User: Which surface of this citrus S-protein homolog does the antibody Fv cover?
Target: MSSGQEIRYFPGLRTTFDEYIINGINSSDKPLFIHCQSRDDDLGEHYLKAGEDFHWHFWVNFFRTTLFFCHMKWEDKETRFDVFTAGKEGKKCDKTGNVYWLVQESGFYLSDDKSSWSKQYDWP
Starting design: VH: QVQLQQPGAELVKPGASVKLSCKASGYTFTDYDIHWVKQRPGHGLEWIGEIATDSGDTNYNEKIQKKATLTADKSSSTAFMQLSSLTSEDSAVYYCARNADLGSLNVWGAGTTVTVSS VL: DILLTQSPAILSVSPGERVSFSCRASQSIDKSLHWYQQRTNGSPRLLIKYANLLQSGIPSRFSGSGSGTDFTLSINSVESEDIANYYCQQGYSQRLTFGSGTKLEIK

Co-folded model of the target and the binder:
């Protein structure tokens, strides 16, 4: 059964994604700071409580330079990395149109369905 | 500076065609789509369609009668809209615009005023 | 297509007053709602993107709020240069739509 996939690449149509940054650090009441942006759009600074997410909807031109990156801080830990590129997250997540980043004390996990997670990075 | 340049005016006869240009400068043309928007005198904004400048793929507003054909020329960094079979209903200002990743139209041309008169 | 309903059609206020513009979407569009100003004989100008993000170069008296279906553009102290038509636009679906606009007049 292949129904339930919301976003597809179509000839002549713009492709859209929803991206989520999820604070999965459930062992602490300290918030996760995030600041996400692209070349053209600054999404602002956000403080996420445990279990909260910050998400946004955006367009990707085919095979394009669309890139979002985030600055993240939790307690004394700090990092910056790309949370969306067309060639990586775009390809991995194109069937669902959803890009989920789960932030945990152990690191950063990527999924397209919140069921199968792949660890991408550690906190430095 | 990012700019979209459009000619100011076009005068055409009913039944004729016109090809409107939108020349981009100050950025990599193939990184962004170009959108076209119609505004009749005293009316609001009506989205006509878009063209993916890297592939030439188009997406048109199917809720209105198709008058437009969108093309793009990478070598001149110019998008074009050809309007065909013109009537007085097509007299309007036609804007080109470039979108940002969040779906806003963040750069606009000055618009081309098309006047269809018999 | 996603219908955007703007109200009222005309706002008439005195300089220095606070004004609010309403835009309602026919379905949830999350925060994918953008606001434009168009002065007489001018091109539309992006003011607020993604419901509440102020575009660079736009005065801080402009602000936006909302999510889902109900959105508001506000000017906290109207100036004479703000006389214009204001349009909302959704970028949620693959087919963009605009609201019908609200004209701001200064008494």
């Amino acid at each position: 059964m292949s129904s339930g996939q919301e976003i597809r690449y179509f000839p002549g149509l713009r492709t859209t994604f929803d991206e989520y940054i999820i604070n999965g650090i459930n062992s602490s009441d300290k918030p996760l700071f995030i600041h996400c942006q692209s070349r053209d759009d600054d999404l602002g600074e956000h403080y996420l409580k445990a279990g909260e997410d910050f998400h946004w909807h955006f367009w990707v031109n085919f095979f394009r330079t669309t890139l979002f990156f985030c600055h993240m801080k939790w307690e004394d830990k700090e990092t910056r990395f790309d949370v969306f590129t067309a060639g990586k997250e775009g390809k991995k997540c194109d069937k669902t149109g959803n890009v989920y980043w789960l932030v945990q004390e152990s690191g950063f996990y990527l999924s397209d369905d919140k069921s199968s997670w792949s660890k991408q990075y550690d906190w430095p | 500076q990012v700019q979209l340049q459009q000619p100011g005016a076009e005068l055409v006869k009913p039944g004729a065609s016109v090809k409107l240009s939108c020349k981009a400068s100050g950025y990599t043309f193939t990184d962004y789509d170009i959108h076209w928007v119609k505004q009749r005198p005293g009316h609001g904004l009506e989205w006509i369609g878009e063209i993916a400048t890297d592939s030439g793929d188009t997406n048109y507003n199917e809720k209105i009668q198709k008058k437009a054909t969108l093309t793009a020329d990478k070598s001149s960094s110019t998008a074009f809209m050809q309007l065909s079979s013109l009537t007085s209903e097509d007299s309007a200002v036609y804007y080109c615009a470039r979108n940002a990743d969040l779906g806003s139209l963040n750069v606009w041309g000055a618009g081309t005023t098309v006047t269809v008169s018999s | 297509d996603i219908l955007l309903t703007q109200s009222p059609a005309i706002l008439s206020v005195s300089p220095g007053e606070r004004v609010s513009f309403s835009c309602r979407a026919s379905q949830s569009i999350d925060k994918s709602l953008h606001w434009y100003q168009q002065r007489t004989n001018g091109s539309p100008r992006l003011l607020i993107k993604y419901a509440n993000l102020l575009q660079s170069g736009i005065p801080s008296r402009f602000s936006g709020s909302g999510s889902g279906t109900d959105f508001t553009l506000s000017i906290n102290s109207v100036e004479s240069e703000d006389i214009a038509n204001y349009y909302c636009q959704q970028g949620y679906s693959q087919r963009l739509t605009f609201g019908s606009g609200t004209k701001l007049e200064i008494k």

Advisor: It covers the target's aromatic strand from H55 to W59 and neighbouring loops, including the acidic run D40 to D42. Antibody residues are marked VH or VL, and numbering is sequential along each chain. All structures and outcomes here are model predictions, plausible but untested by experiment.

User: The starting design is our reference. In CDR-H1, VH Y32 lies against target R39 and D40, hydrogen-bonding to both. Is VH Y32N predicted to bind worse?

Advisor: No, they're comparable, so the reference stays. Asparagine keeps only the hydrogen bond to target D40, suggesting that the ring is dispensable.

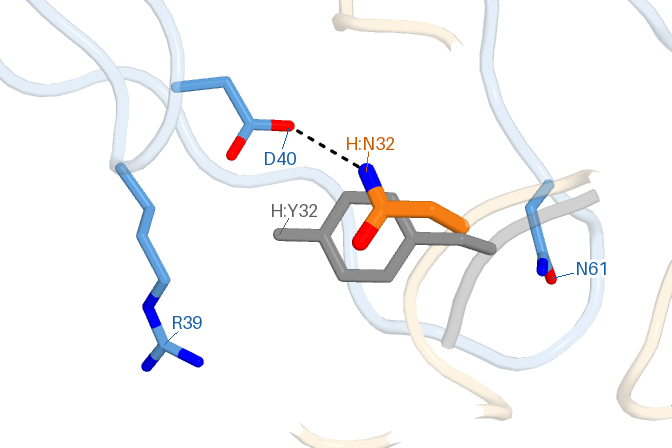
VH Y32N is shown near target R39, D40 and N61, with the old side chain gray, the new one orange and target residues blue. In every panel, a dashed line is a polar contact in that particular model; the description keeps to bonds found in a majority of the models.

User: Is combining VH T30V, N59D and L102R worth pursuing? VH T30 has no stable contact, VH N59 grazes target L13, and VH L102, in CDR-H3, rests on target D41 and L43 with a backbone hydrogen bond to D41.

Advisor: No, it is predicted to bind far worse. No reliable binding arrangement emerges, and this design alone can't show which replacement is responsible.

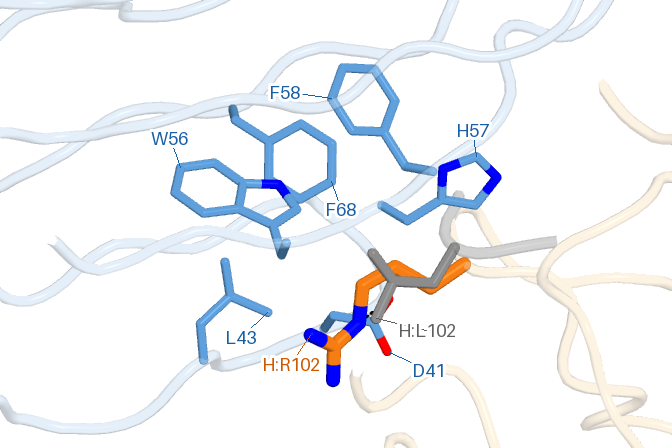
VH L102R is shown with target D41, L43 and F58.

User: How does VH Y32W fare, replacing the tyrosine that bonds to target R39 and D40?

Advisor: Far worse, by prediction. Tryptophan lies against target D40 and R64 without those hydrogen bonds. VH D101 gains a salt bridge to target R64, but VH L102 loses its backbone bond to target D41. Since asparagine is tolerated, extra bulk or the missing bond to target D40 is the likely problem.

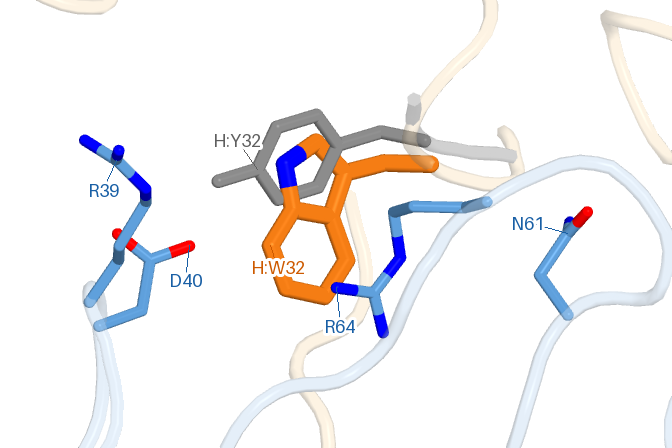
VH Y32W is shown with target R39, D40 and R64.

User: Does VH L102H, changing the leucine against target D41 and L43, enhance predicted affinity?

Advisor: No, it falls sharply, and the model can't place the antibody with confidence. A rigid, polar ring probably substitutes poorly for leucine's nonpolar contact with target L43.

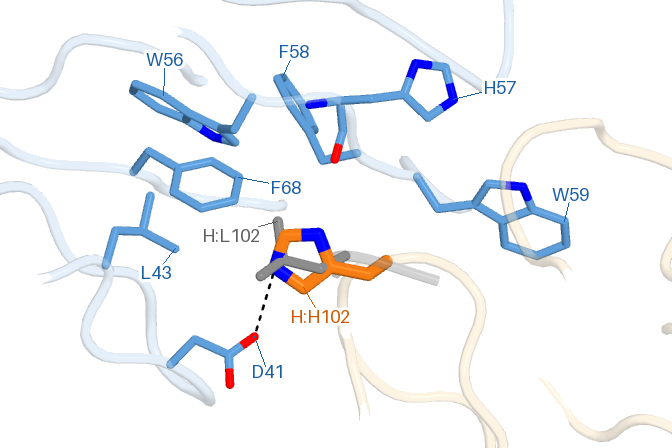
VH L102H is shown with target D41, L43 and W59.

User: At that same leucine, is VH L102R alone expected to bind worse than the reference?

Advisor: Yes, far worse, again with no dependable pose. This replacement suffices to explain the earlier combination's result. Although target D41 offers an opposite charge, the spot seems to need a compact hydrophobic side chain.

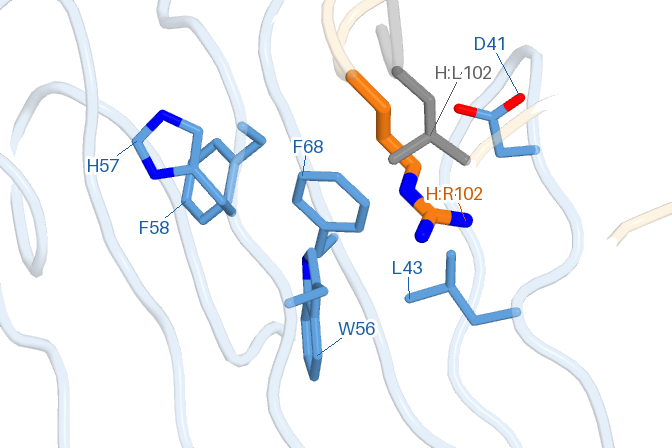
VH L102R is shown among target D41, L43, W56 and F58.

User: VL S32, in CDR-L1, only brushes target H57. Is VL S32Q worth pursuing?

Advisor: No, predicted binding is far worse, and the complex is uncertain. The serine's faint contact doesn't explain this; perhaps a longer side chain has no room.

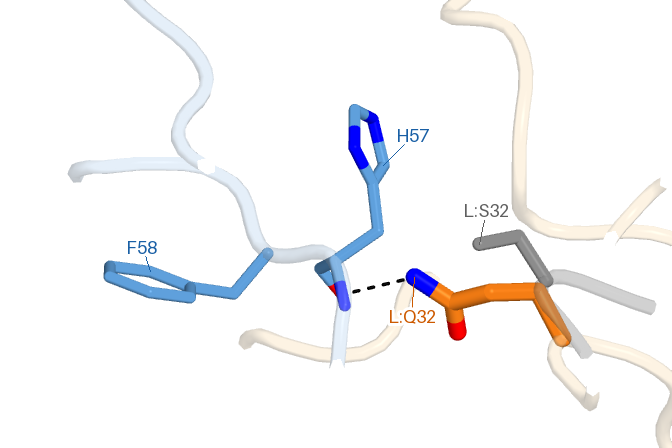
VL S32Q is shown beside target H57 and F58.

User: VL Y92, in CDR-L3, leans on target H57 and hydrogen-bonds to it through its backbone. How does VL Y92L compare?

Advisor: About equally in the model, so tyrosine stays. The pose shifts, yet leucine preserves both interactions. The backbone bond needs no particular side chain, and leucine apparently covers the histidine adequately.

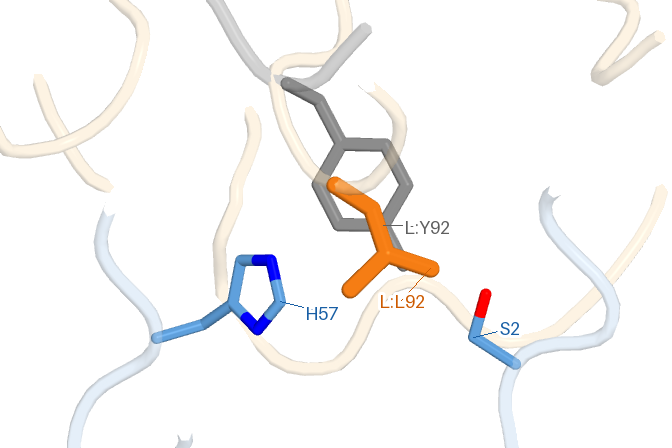
VL Y92L is shown with target S2 and H57.

User: VH R98, in CDR-H3, forms a salt bridge with target D40. Does VH R98D enhance affinity?

Advisor: No, predicted affinity drops. The aspartate makes no lasting contact. VH D101 gains a salt bridge to target R64, but VH D101 and L102 lose their backbone bonds to target D41, and VL K49 its bond to target D40's backbone. Reversing the charge probably pushes the acidic loop away.

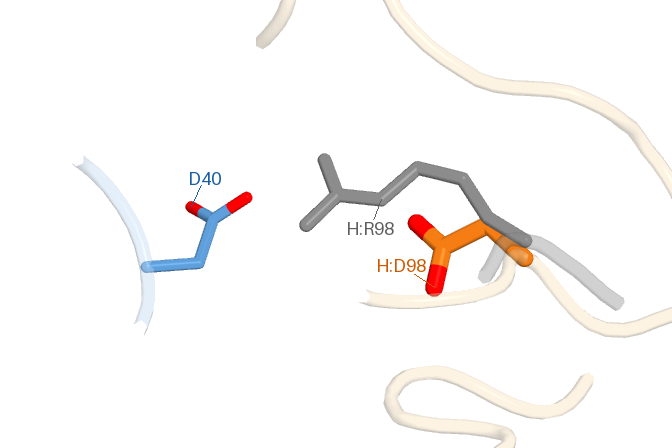
VH R98D is shown with target D40.

User: Consider VH D101Q, VH L102I and VL S32K together. VH D101 hydrogen-bonds to target S38, D41 and W59 and touches F68, but sits near the negative charges of D40 and D41. VH L102 meets target D41 and L43, and VL S32 skims target H57. Is predicted binding worse?

Advisor: Yes, far worse, with no trustworthy pose. Two of these positions have already proved sensitive, so this says little about removing the charge at VH 101.

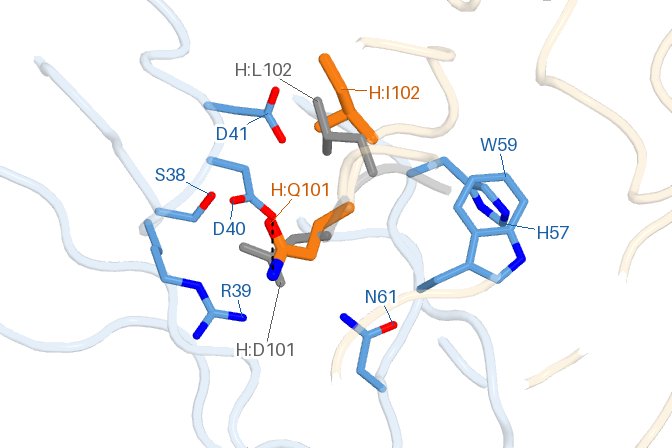
VH D101Q and L102I are shown with target S38, D40, D41 and W59.

User: VH D33, in CDR-H1, hardly reaches target R14. Is VH D33W worth pursuing?

Advisor: Yes, it is predicted to bind better and becomes the reference. Tryptophan settles against target Y9 and T15, likely burying surface that the short, charged aspartate leaves uncovered.

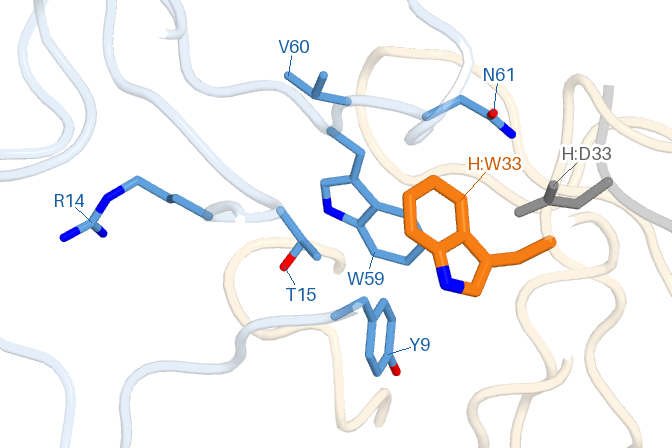
VH D33W is shown with target Y9, R14, T15 and W59.

User: In this reference, VH N99 in CDR-H3 rests against target W59. How does VH N99F fare?

Advisor: Worse, the model predicts. Phenylalanine also meets target W59, and VL K49 gains contact with target D41, but VH H35 and VL L96 lose touch with target W59. Here the ring may displace existing contacts rather than add to them.

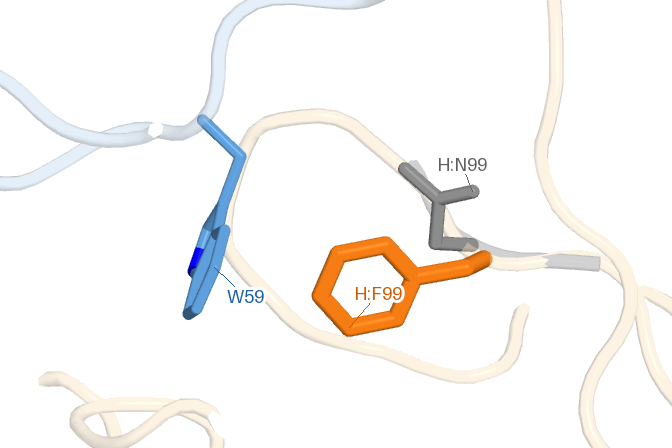
VH N99F is shown against target W59.

User: Do VH D31H, VH D101N and VL S93K together enhance affinity? VH D31 has a salt bridge to target R39 and a backbone bond to target N61. VH D101 bonds to target S38, D41 and W59 beside the acidic loop, and VL S93 grazes target W59.

Advisor: Yes, predicted affinity rises, making this the reference. VH H31 lies on target F62 and T65. VH N101 loses the bond to target D41, keeps those to S38 and W59, and adds one to W59's backbone. VL K93 remains marginal. VH W33 and N99 now hydrogen-bond to target N61, while VH H35, VH N99 and VL L96 leave target W59. Relieving repulsion near the acidic loop plausibly helps, though no replacement is isolated.

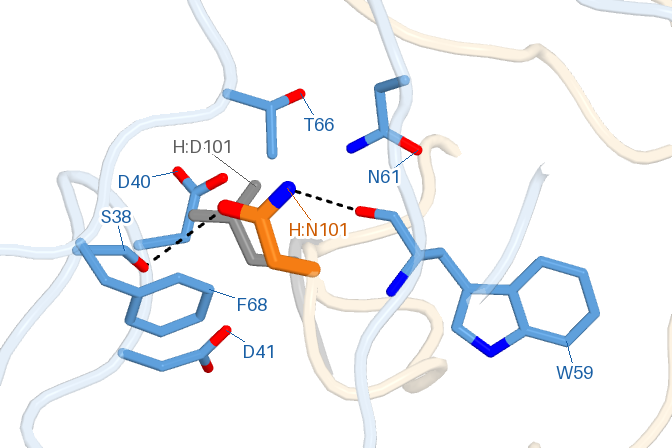
VH D101N is shown with target S38, D40, D41 and W59.

User: Take VH H31D, VH N101D and VL Q94E. VH H31 touches target F62 and T65, and VH N101 bonds to target S38 and W59. VL Q94 lies against target I7 and W59, hydrogen-bonding to T15 and I7's backbone. Is binding expected to be worse?

Advisor: Yes, far worse. The salt bridge to target R39 returns, but so does the like-charge approach to target D40 and D41. VL E94 keeps the packing without the hydrogen bonds, and VH W33 and N99 lose their bonds to target N61. Added negative charge likely hurts, though the blame can't be divided.

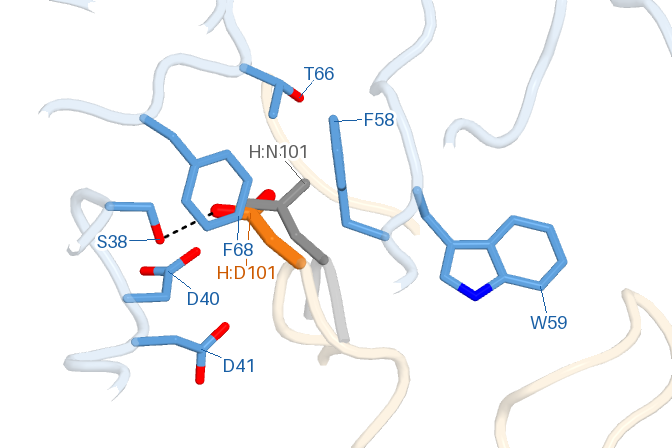
VH N101D is shown with target S38, D40, D41 and W59.

User: VH N59 now touches target I7, VH L102 target D41 and L43, and VL Y92 target H57. Is combining VH N59K, VH L102F and VL Y92L worth pursuing?

Advisor: No, predicted binding is far worse, and no clear pose emerges. Given the earlier single replacements, VH L102F is the leading suspect, but it isn't tested alone.

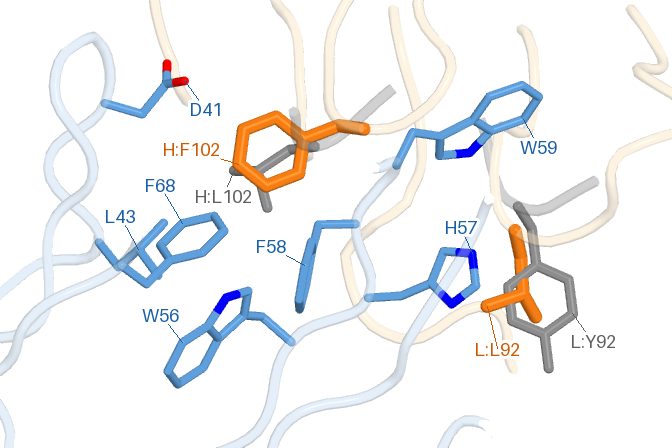
VH L102F and VL Y92L are shown with target D41, L43 and H57.

User: In CDR-L3, the backbones of VL G91 and Y92 bond to target W59 and H57 respectively, while VL K93 skims target W59. How do VL G91W, Y92Q and K93F fare together?

Advisor: Far worse in the prediction, which leaves the antibody's placement uncertain. Tryptophan in place of glycine could obstruct the close backbone approach, though the other replacements may contribute.

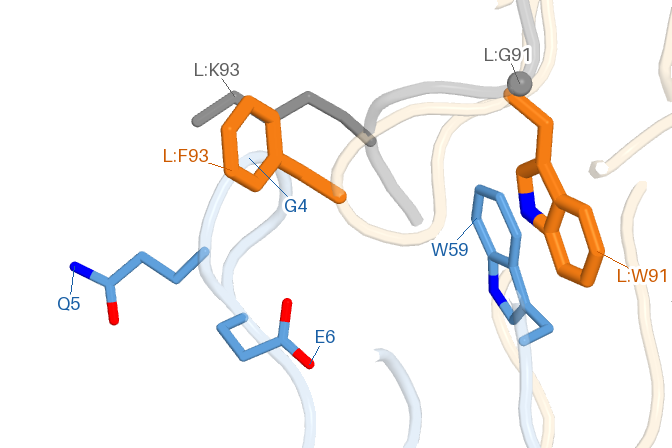
VL K93F and G91W are shown with target G4, Q5, E6 and W59.

User: VH D54, in CDR-H2, rests on target F62. Does VH D54N enhance affinity?

Advisor: No, predicted affinity is diminished. VH N54 and H31 both switch from target F62 to F63, and VH W33 loses its contact with target T15 and its bond to N61. That rearrangement may be the cost, though why so modest a replacement causes it is unclear.

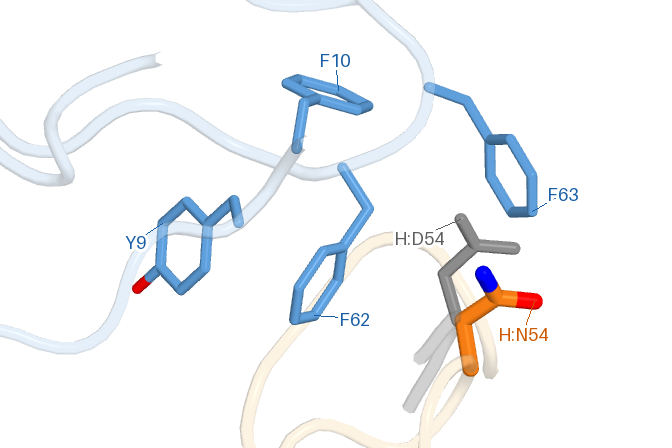
VH D54N is shown with target Y9, F62 and F63.

User: VH N99 now hydrogen-bonds to target N61. Is VH N99F predicted to bind worse than the current reference?

Advisor: No, better, and it is kept. Phenylalanine covers target W59 and bonds to target N61 through its backbone, although VH N101 loses contact with target F68. VH H35 and VL L96 have already left target W59 in this reference, so the ring probably fills a vacancy instead of competing with them.

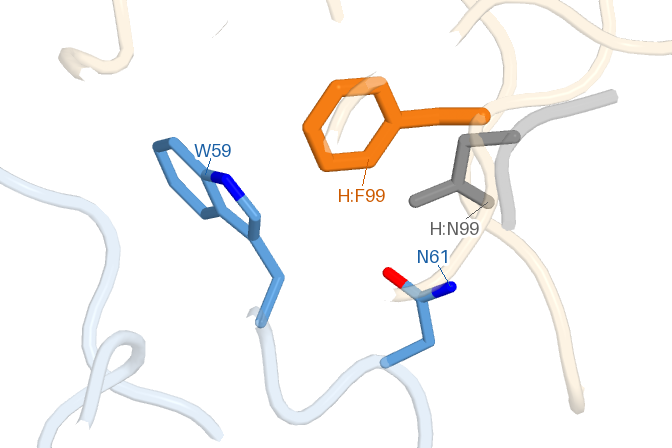
VH N99F is shown with target W59 and N61.

User: Which design is best overall?

Advisor: This one, carrying VH D31H, D33W, N99F and D101N with VL S93K. Its modelled interface is confident, and it is predicted to bind far better than the start.
Final design: VH: QVQLQQPGAELVKPGASVKLSCKASGYTFTHYWIHWVKQRPGHGLEWIGEIATDSGDTNYNEKIQKKATLTADKSSSTAFMQLSSLTSEDSAVYYCARFANLGSLNVWGAGTTVTVSS VL: DILLTQSPAILSVSPGERVSFSCRASQSIDKSLHWYQQRTNGSPRLLIKYANLLQSGIPSRFSGSGSGTDFTLSINSVESEDIANYYCQQGYKQRLTFGSGTKLEIK

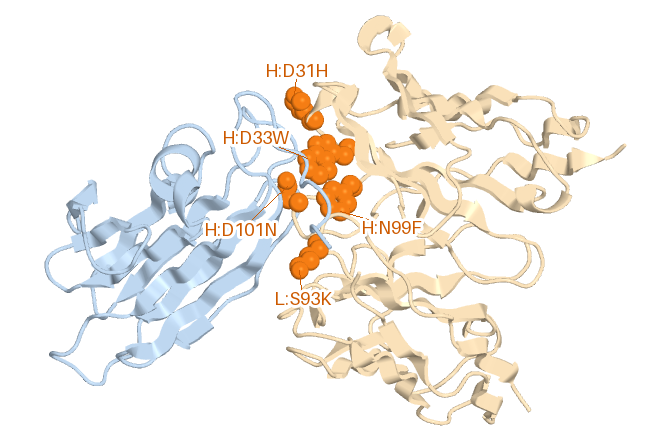
The whole final complex is shown with the target pale blue, the binder pale orange and side chains that differ from the start as orange spheres.

User: What does this target want from a binder?

Advisor: The predictions favor aromatic cover around target W59 and N61: tryptophan at VH 33, and phenylalanine at VH 99 when its neighbours leave room. Backbone hydrogen bonds from VH N101, VL G91 and VL Y92 hold target W59 and H57, with tyrosine or leucine serving at VL 92.

At the acidic loop, they favor positive partners, VH R98 and VL K49, a modestly sized hydrogen-bond donor at VH 32, and leucine at VH 102 against target L43. Neutral VH N101, VH H31 and VL Q94 are favored as a group, and VH D54 is best kept beside target F62.

The predictions argue against extra negative charge near target D40 and D41, replacing VH L102, and enlarging VH Y32, VL S32 or, less certainly, VL G91.